The binder covers an acidic patch on YedF, a sulfurtransferase-like selenium metabolism protein from Syntrophothermus. Helices and neighbouring loops there offer carboxylates, exposed backbone and methionine side chains.

Target: MERIVDARDLSGVLTPSLSPVEQAVLLVTGRTLGRGEEDLGKKLMRSFLFNLSQREGVVKTIVLINSGVLLAIEGSDVVEYLMTLERSGVEVLSCNACLDYYRVREKLMVGTVTNMYNVIDLLANAYKVITV

Starting 93-residue minibinder: GAAEEEAERKLEMFLYMAEKYAARYGKSGEYSREDRERVRRIYRHELAKLSRAEKRELLRLVEEALRSGSIENPFKRRMVEDLREVLRERLAQ

Co-folded model of the target and the binder:
Amino acid sequence: MERIVDARDLSGVLTPSLSPVEQAVLLVTGRTLGRGEEDLGKKLMRSFLFNLSQREGVVKTIVLINSGVLLAIEGSDVVEYLMTLERSGVEVLSCNACLDYYRVREKLMVGTVTNMYNVIDLLANAYKVITV
Amino acid sequence: GAAEEEAERKLEMFLYMAEKYAARYGKSGEYSREDRERVRRIYRHELAKLSRAEKRELLRLVEEALRSGSIENPFKRRMVEDLREVLRERLAQ
């Protein structure tokens, strides 16, 4: 006896989504989006992270390096967006050497600490890497 | 309205922050004076982003959360009590 396929059984096929393996690793290399004017770059980064935080399933992991670690500390204008992403299941990682350079390890407000060995492993095994 | 919606989002953020801090400090068992001052500094920064109407709505939600017993973790509860205090300070200005 064959059963007619329930519309609920097809919902995942008809609504595109990425599996966690297919979701991107986002590598954030600085506190500004792009090179150029600093104040514009800060506004662009805020807009980017705000909009990213409103979309599920785009990224699975965010890696912050260099001045990008400053986005995840106390006082950051974007820390709320990173918290929203983390709450939704996105792993947020900050480079330990970078946090130490800026002397802000104890001010880390979102995510956890990682090191360059783990970052390399993560990037090398990623399905997709988006670098900003 | 818009003020209520923003207050709800901000409450969710502060509760999530409290949950993470509670997990972090639960191993040590301490909510030190230094930790409390750090948390209050964070609250002041974040609350500065809100309008007076949004802060009033947030205070109402915080007081209800504390009355309801929904905050079971004692570290989380103390952090939310601090949020109430900072909100009252800001609204008194």

All structures and outcomes here are computed, so statements about binding describe predicted interface quality, untested by experiment. Each step mutates the running best, initially the starting design, and its mutations carry forward only if it ranks higher.

## Step 1

Binder Y16 lies against target M83, E86 and R87 and hydrogen-bonds to E86, which also pairs with binder K20. What do Y16W and K20D do?

The variant ranks far lower and cannot be placed reliably. Tryptophan lacks the hydroxyl, and aspartate may repel target E86.

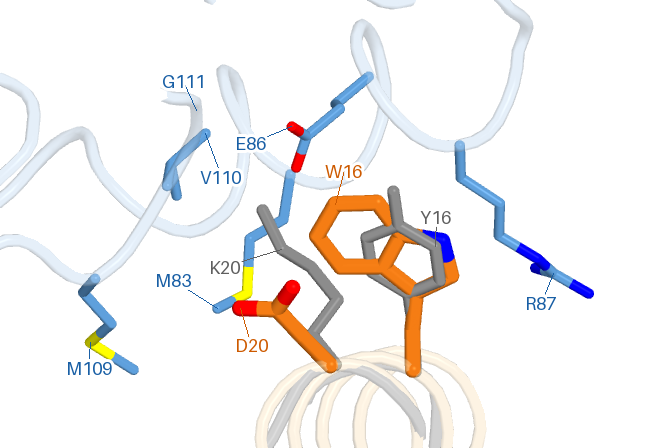
Y16W and K20D overlaid on the earlier pose, with old side chains gray, new ones orange and target residues, including M83 and E86, blue. Only one of the repeated predictions is pictured each time, with dashes for its possible hydrogen bonds; the text counts only contacts that most of the models share.

## Step 2

Binder E12 and K20 form salt bridges with target R87 and E86, while binder Y21 has no steady contact. How do E12Y, K20R and Y21F fare?

Predicted binding is reduced, and the pose is uncertain. Losing the bridge to target R87 may contribute.

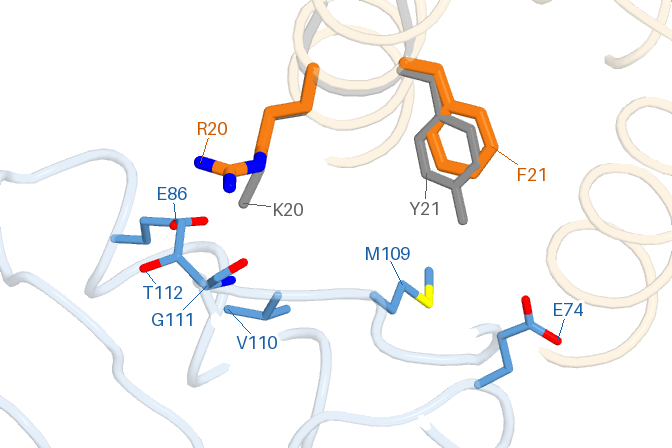
K20R and Y21F overlaid on the earlier pose, near target E86 and M109.

## Step 3

Binder K10 pairs with target E80, binder M17 touches target M83, and binder R41 pairs with target E74. What follows from K10R, M17L and R41E?

They are predicted to impair binding severely, leaving no dependable pose. The charge reversal beside target E74 is a likely cause.

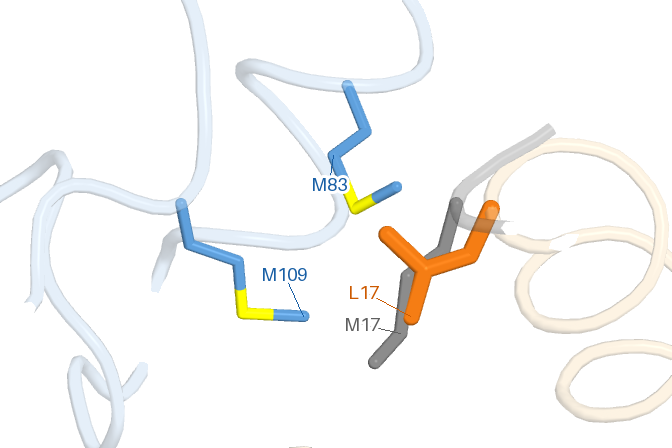
M17L beside target M83 and M109.

## Step 4

Binder F14, L47 and N73 have no steady target contact. What happens with F14Y, L47V and N73D?

The design ranks far higher and becomes the running best. The new residues also lack steady contacts, so any effect is probably indirect. Elsewhere, binder R9 gains a salt bridge to target E80, and binder R24 hydrogen-bonds to the backbone of target M109 and G111. Binder E6 no longer sits near the like charge of target E80, though binder K20 loses its bridge and R38 some packing.

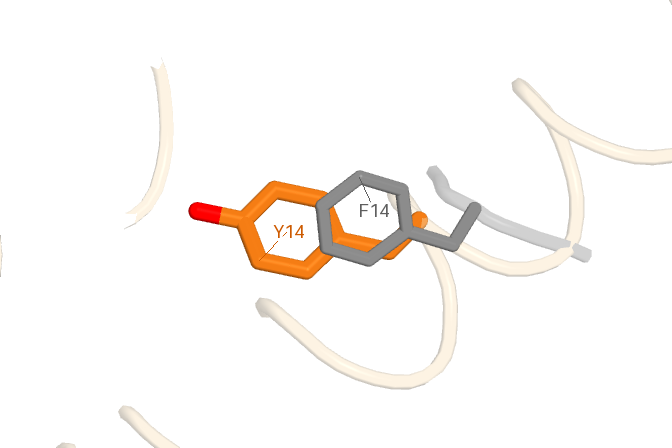
F14Y, with no target residue close enough to draw.

## Step 5

Binder K10 and R38 pair with target E80 and E74, and binder R24 and R38 hydrogen-bond to target backbone. Where do K10F, R24Y and R38Q rank?

Far lower, with no trustworthy pose. Removing positive charges probably weakens attraction to this acidic surface.

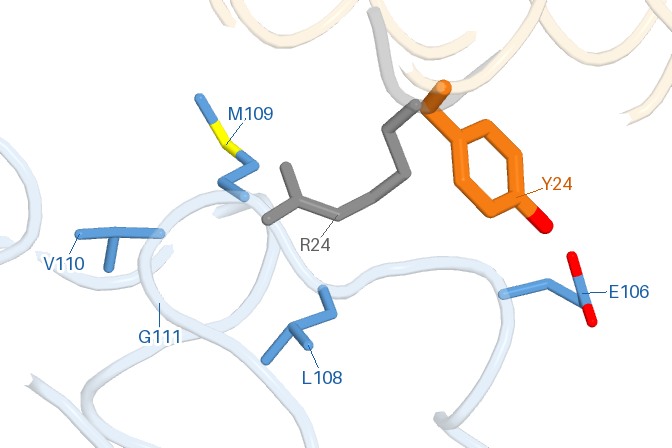
R24Y overlaid on the earlier pose, near target M109 and G111.

## Step 6

Binder Y16 hydrogen-bonds to target E86, binder R41 pairs with target E74, and binder I42 rests on target E74 and M109. What about Y16F, R41A and I42F?

Predicted binding is greatly reduced, and placement is unreliable. Lost polar bonds or crowding by binder F42 could be responsible.

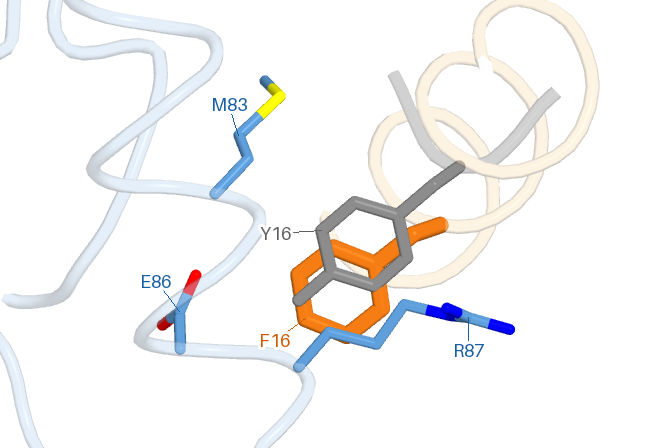
Y16F beside target M83, E86 and R87.

## Step 7

Binder K20 now only grazes target E86, while binder Y25 hydrogen-bonds to the backbone of target E106 and L108. How do K20H and Y25F compare?

They rank far lower, without a clear pose. Phenylalanine lacks tyrosine's hydroxyl, which may anchor the binder to that backbone.

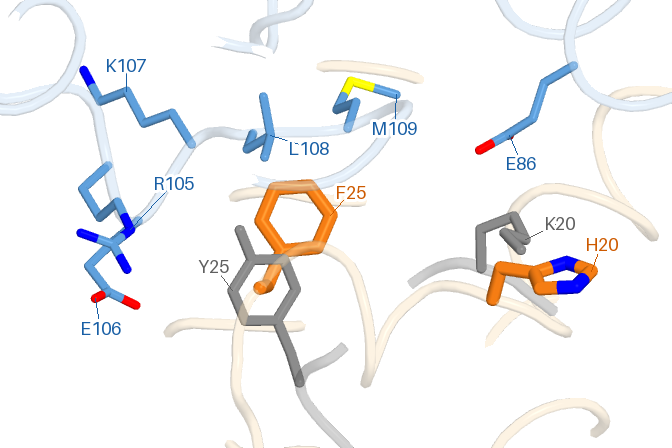
Y25F and K20H overlaid on the earlier pose, near target E86, E106 and L108.

## Step 8

Binder R24 bonds to the backbone of target M109 and G111, and binder H45 to target G75 and D77. What do R24V and H45N bring?

Predicted binding is sharply reduced, and the arrangement is unresolved. Valine's side chain cannot hydrogen-bond, and asparagine may be too short.

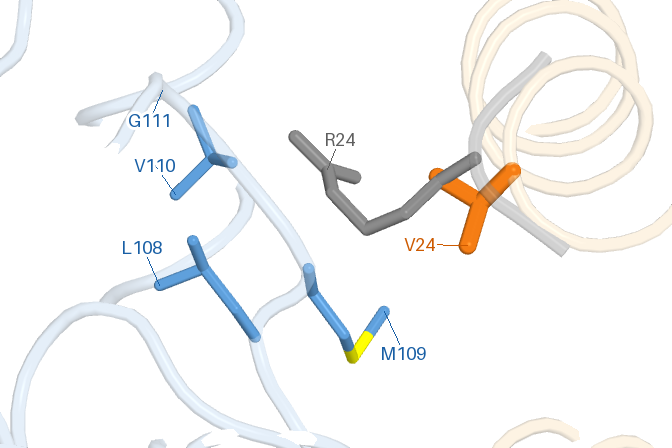
R24V overlaid on the earlier pose, near target M109 and G111.

## Step 9

Neither A18 nor M79 of the binder steadily touches the target. What is the effect of A18L and M79R?

The variant ranks far lower and lacks a reliable pose. Contacts do not explain this; the binder's own packing may be disturbed.

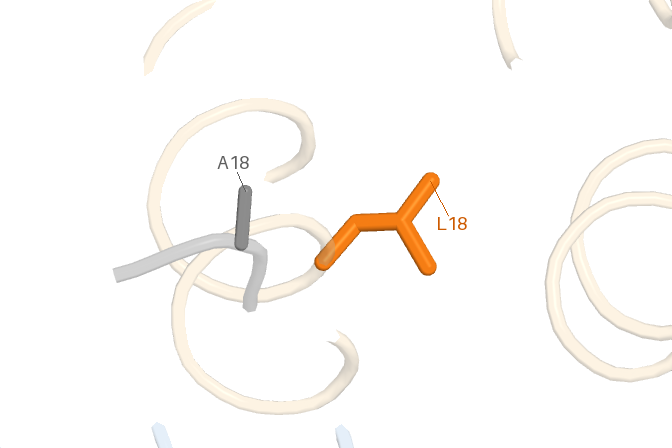
A18L overlaid on the earlier pose, with no target residue close enough to draw.

## Step 10

Binder R24, Y25 and R38 all hydrogen-bond to target backbone, and R38 also pairs with target E74. How do R24Q, Y25F and R38Q perform?

They are predicted to impair binding greatly, and no firm placement emerges. Glutamine can hydrogen-bond, but arginine's reach and charge may be missed, as may the hydroxyl.

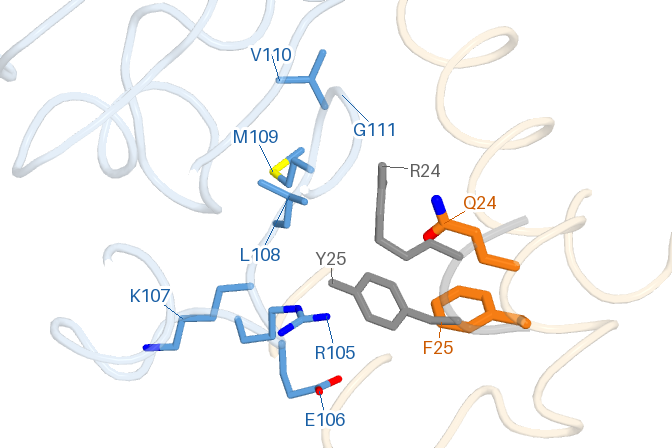
R24Q and Y25F overlaid on the earlier pose, near target E106, L108 and G111.

## Step 11

Binder M13 lies against target E80, M83 and T84, while binder K55 and E72 have no steady contact. What comes of M13I, K55R and E72K?

Predicted binding is improved, making this the running best. Binder I13 touches target E80 and T84, and binder K49 gains a bridge to target E80 and a bond to the target's D77 backbone. These contacts or the added positive charge may help, but no mutation is isolated.

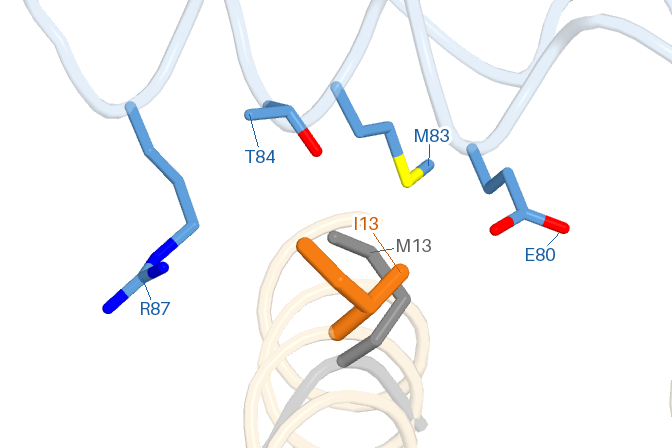
M13I beside target E80, M83 and T84.

## Step 12

Binder K10 pairs with target E80, binder E46 puts a like charge nearby, and binder Y25 bonds to target E106 and L108. Where do K10L, Y25F and E46Q land?

They rank far lower, with the pose in doubt. The lost charge and hydroxyl probably outweigh any relief from repulsion.

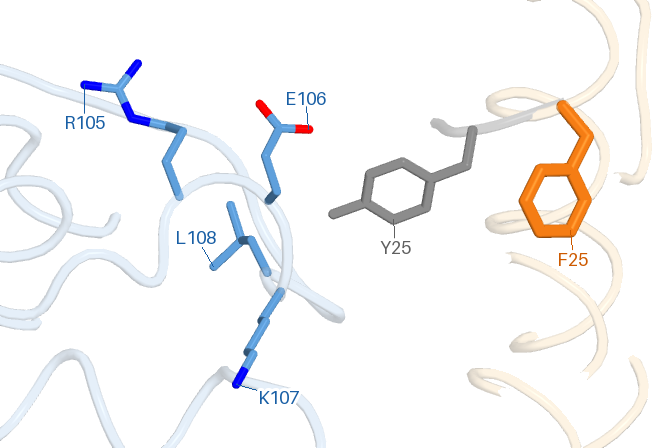
Y25F overlaid on the earlier pose, near target E106 and L108.

## Step 13

Binder loop residues G1 and S28 make no lasting target contact. What do G1S and S28P change?

The design ranks higher and becomes the running best. No new contacts explain this, though proline may stiffen its loop.

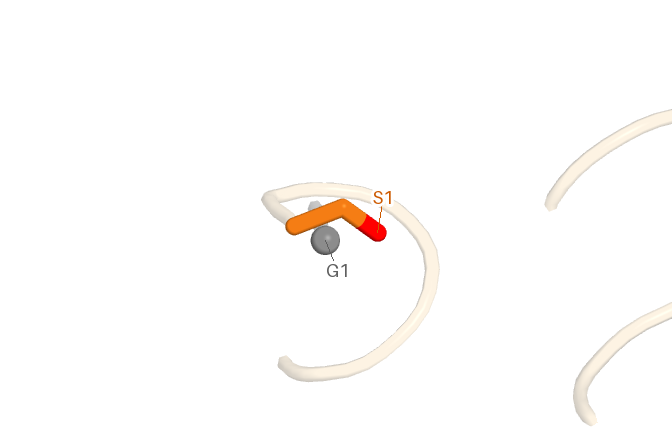
G1S, with no target residue close enough to draw.

## Step 14

Binder R9 pairs with target E80, binder R38 holds target E74 and E106, and binder H45 bonds to target G75 and D77. How do R9Y, R38K and H45N fare?

Predicted binding is reduced. Binder Y9 hydrogen-bonds to target E80 and T84, but binder K38 has no steady contact, N45 merely brushes the target and K49 loses its bridge. Extra packing by binder I13 and M17 apparently cannot compensate.

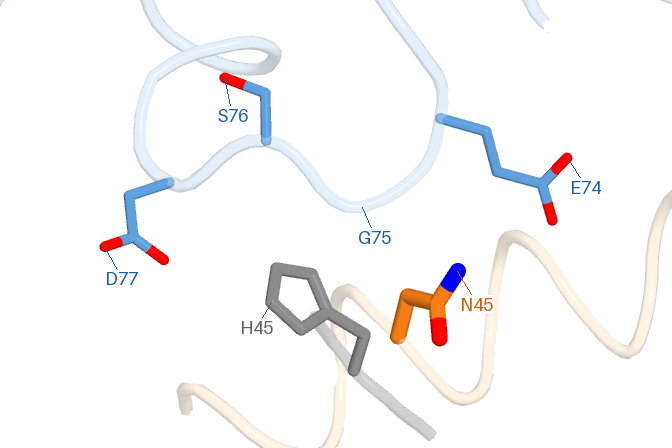
H45N beside target E74, G75 and D77.

## Step 15

Binder R38 and K49 bridge to target E74 and E80, with binder E46 near the latter. What follows from R38Y, E46K and K49Q?

The variant ranks far lower, with no convincing pose. Losing those bridges may cost more than the new lysine offers.

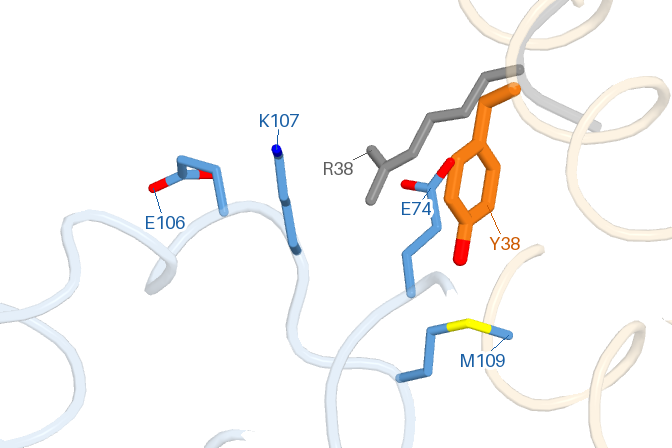
R38Y overlaid on the earlier pose, near target E74 and E106.

## Step 16

Binder I42 rests on target E74 and M109, and binder E46 remains near target E80. What about I42G and E46Y?

Predicted binding is strongly reduced, and placement is uncertain. Glycine removes the packing side chain and may loosen the helix.

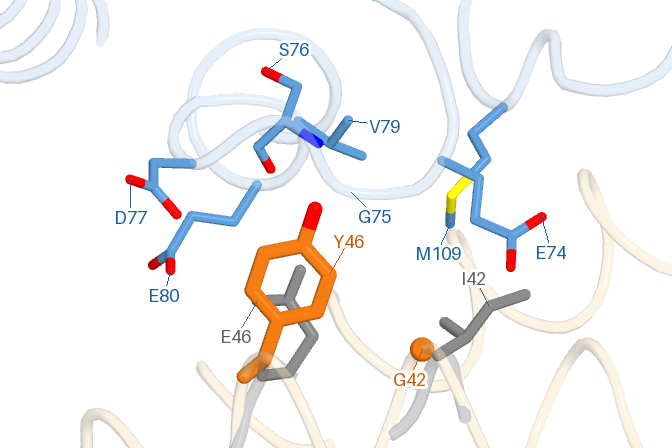
E46Y and I42G overlaid on the earlier pose, near target E74, E80 and M109.

## Step 17

Binder I13 and Y16 cover the target helix from E80 to R87, while binder R38 holds target E74 and E106. How do I13R, Y16R and R38Y compare?

They rank far lower, with no settled pose. The new arginines may pack poorly and repel target R87, while tyrosine cannot form a salt bridge.

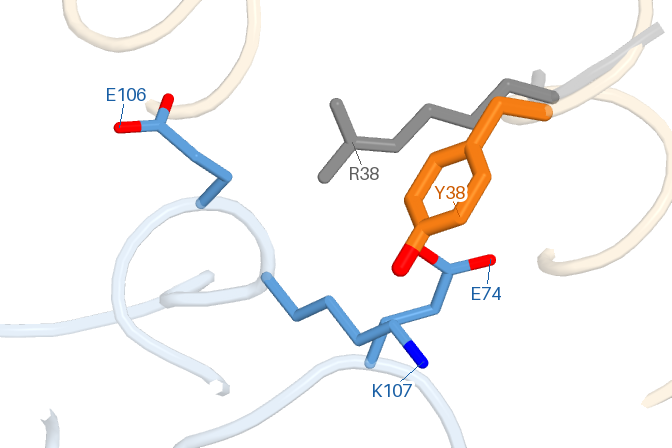
R38Y overlaid on the earlier pose, near target E74, E106 and K107.

## Step 18

Binder R9 pairs with target E80, binder K20 grazes target E86, and binder Y25 bonds to target E106 and L108. What do R9H, K20R and Y25H do?

They are predicted to impair binding greatly. Binder R20 bridges to target E86 and touches target M83, but binder H9 only rests on target T84, and binder H25 scarcely reaches its partners. Binder R38 and H45 also lose hydrogen bonds, suggesting that the wider polar network suffers.

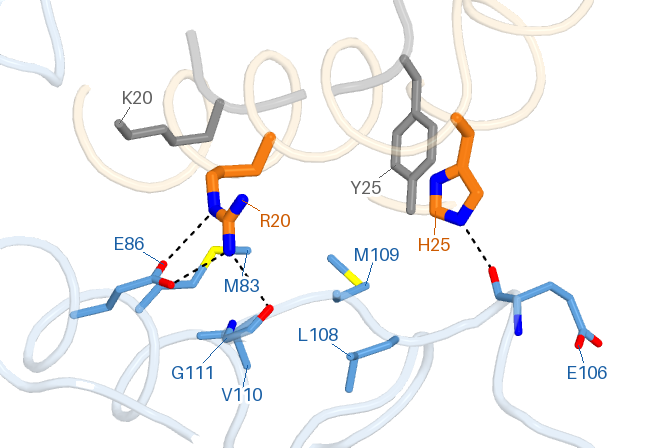
Y25H and K20R near target E86, E106 and L108, with the old binder overlaid on the new pose.

## What this target wants

The best design comes from step 13 and ranks far higher than the start. It carries F14Y, L47V, N73D, M13I, K55R, E72K, G1S and S28P.

Final design: SAAEEEAERKLEIYLYMAEKYAARYGKPGEYSREDRERVRRIYRHEVAKLSRAERRELLRLVEEALRSGSIKDPFKRRMVEDLREVLRERLAQ

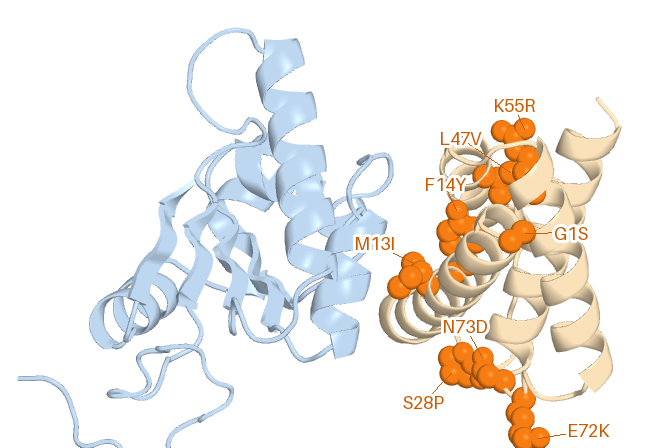
The final complex, with the target pale blue, the binder pale orange and side chains changed from the start as orange spheres.

The predictions favor long, positive side chains facing the target's acids: binder R9, K10 and K49 at target E80, and binder R38 and R41 at target E74. Binder E12 complements target R87. They also favor hydrogen-bond donors that reach exposed backbone, with binder R24, Y25 and R38 along target E106 to G111, and binder H45 at target G75. Binder I13, M17 and I42 supply nonpolar packing, while binder Y16 both covers target M83 and bonds to target E86.

The predictions disfavor variants that strip these charges, remove the tyrosine hydroxyls, shorten the donors or greatly resize binder I42, although mutations always came in groups, so individual roles are inferred. Most retained mutations have no steady target contact, which suggests keeping the interface chemistry while exploring the scaffold behind it.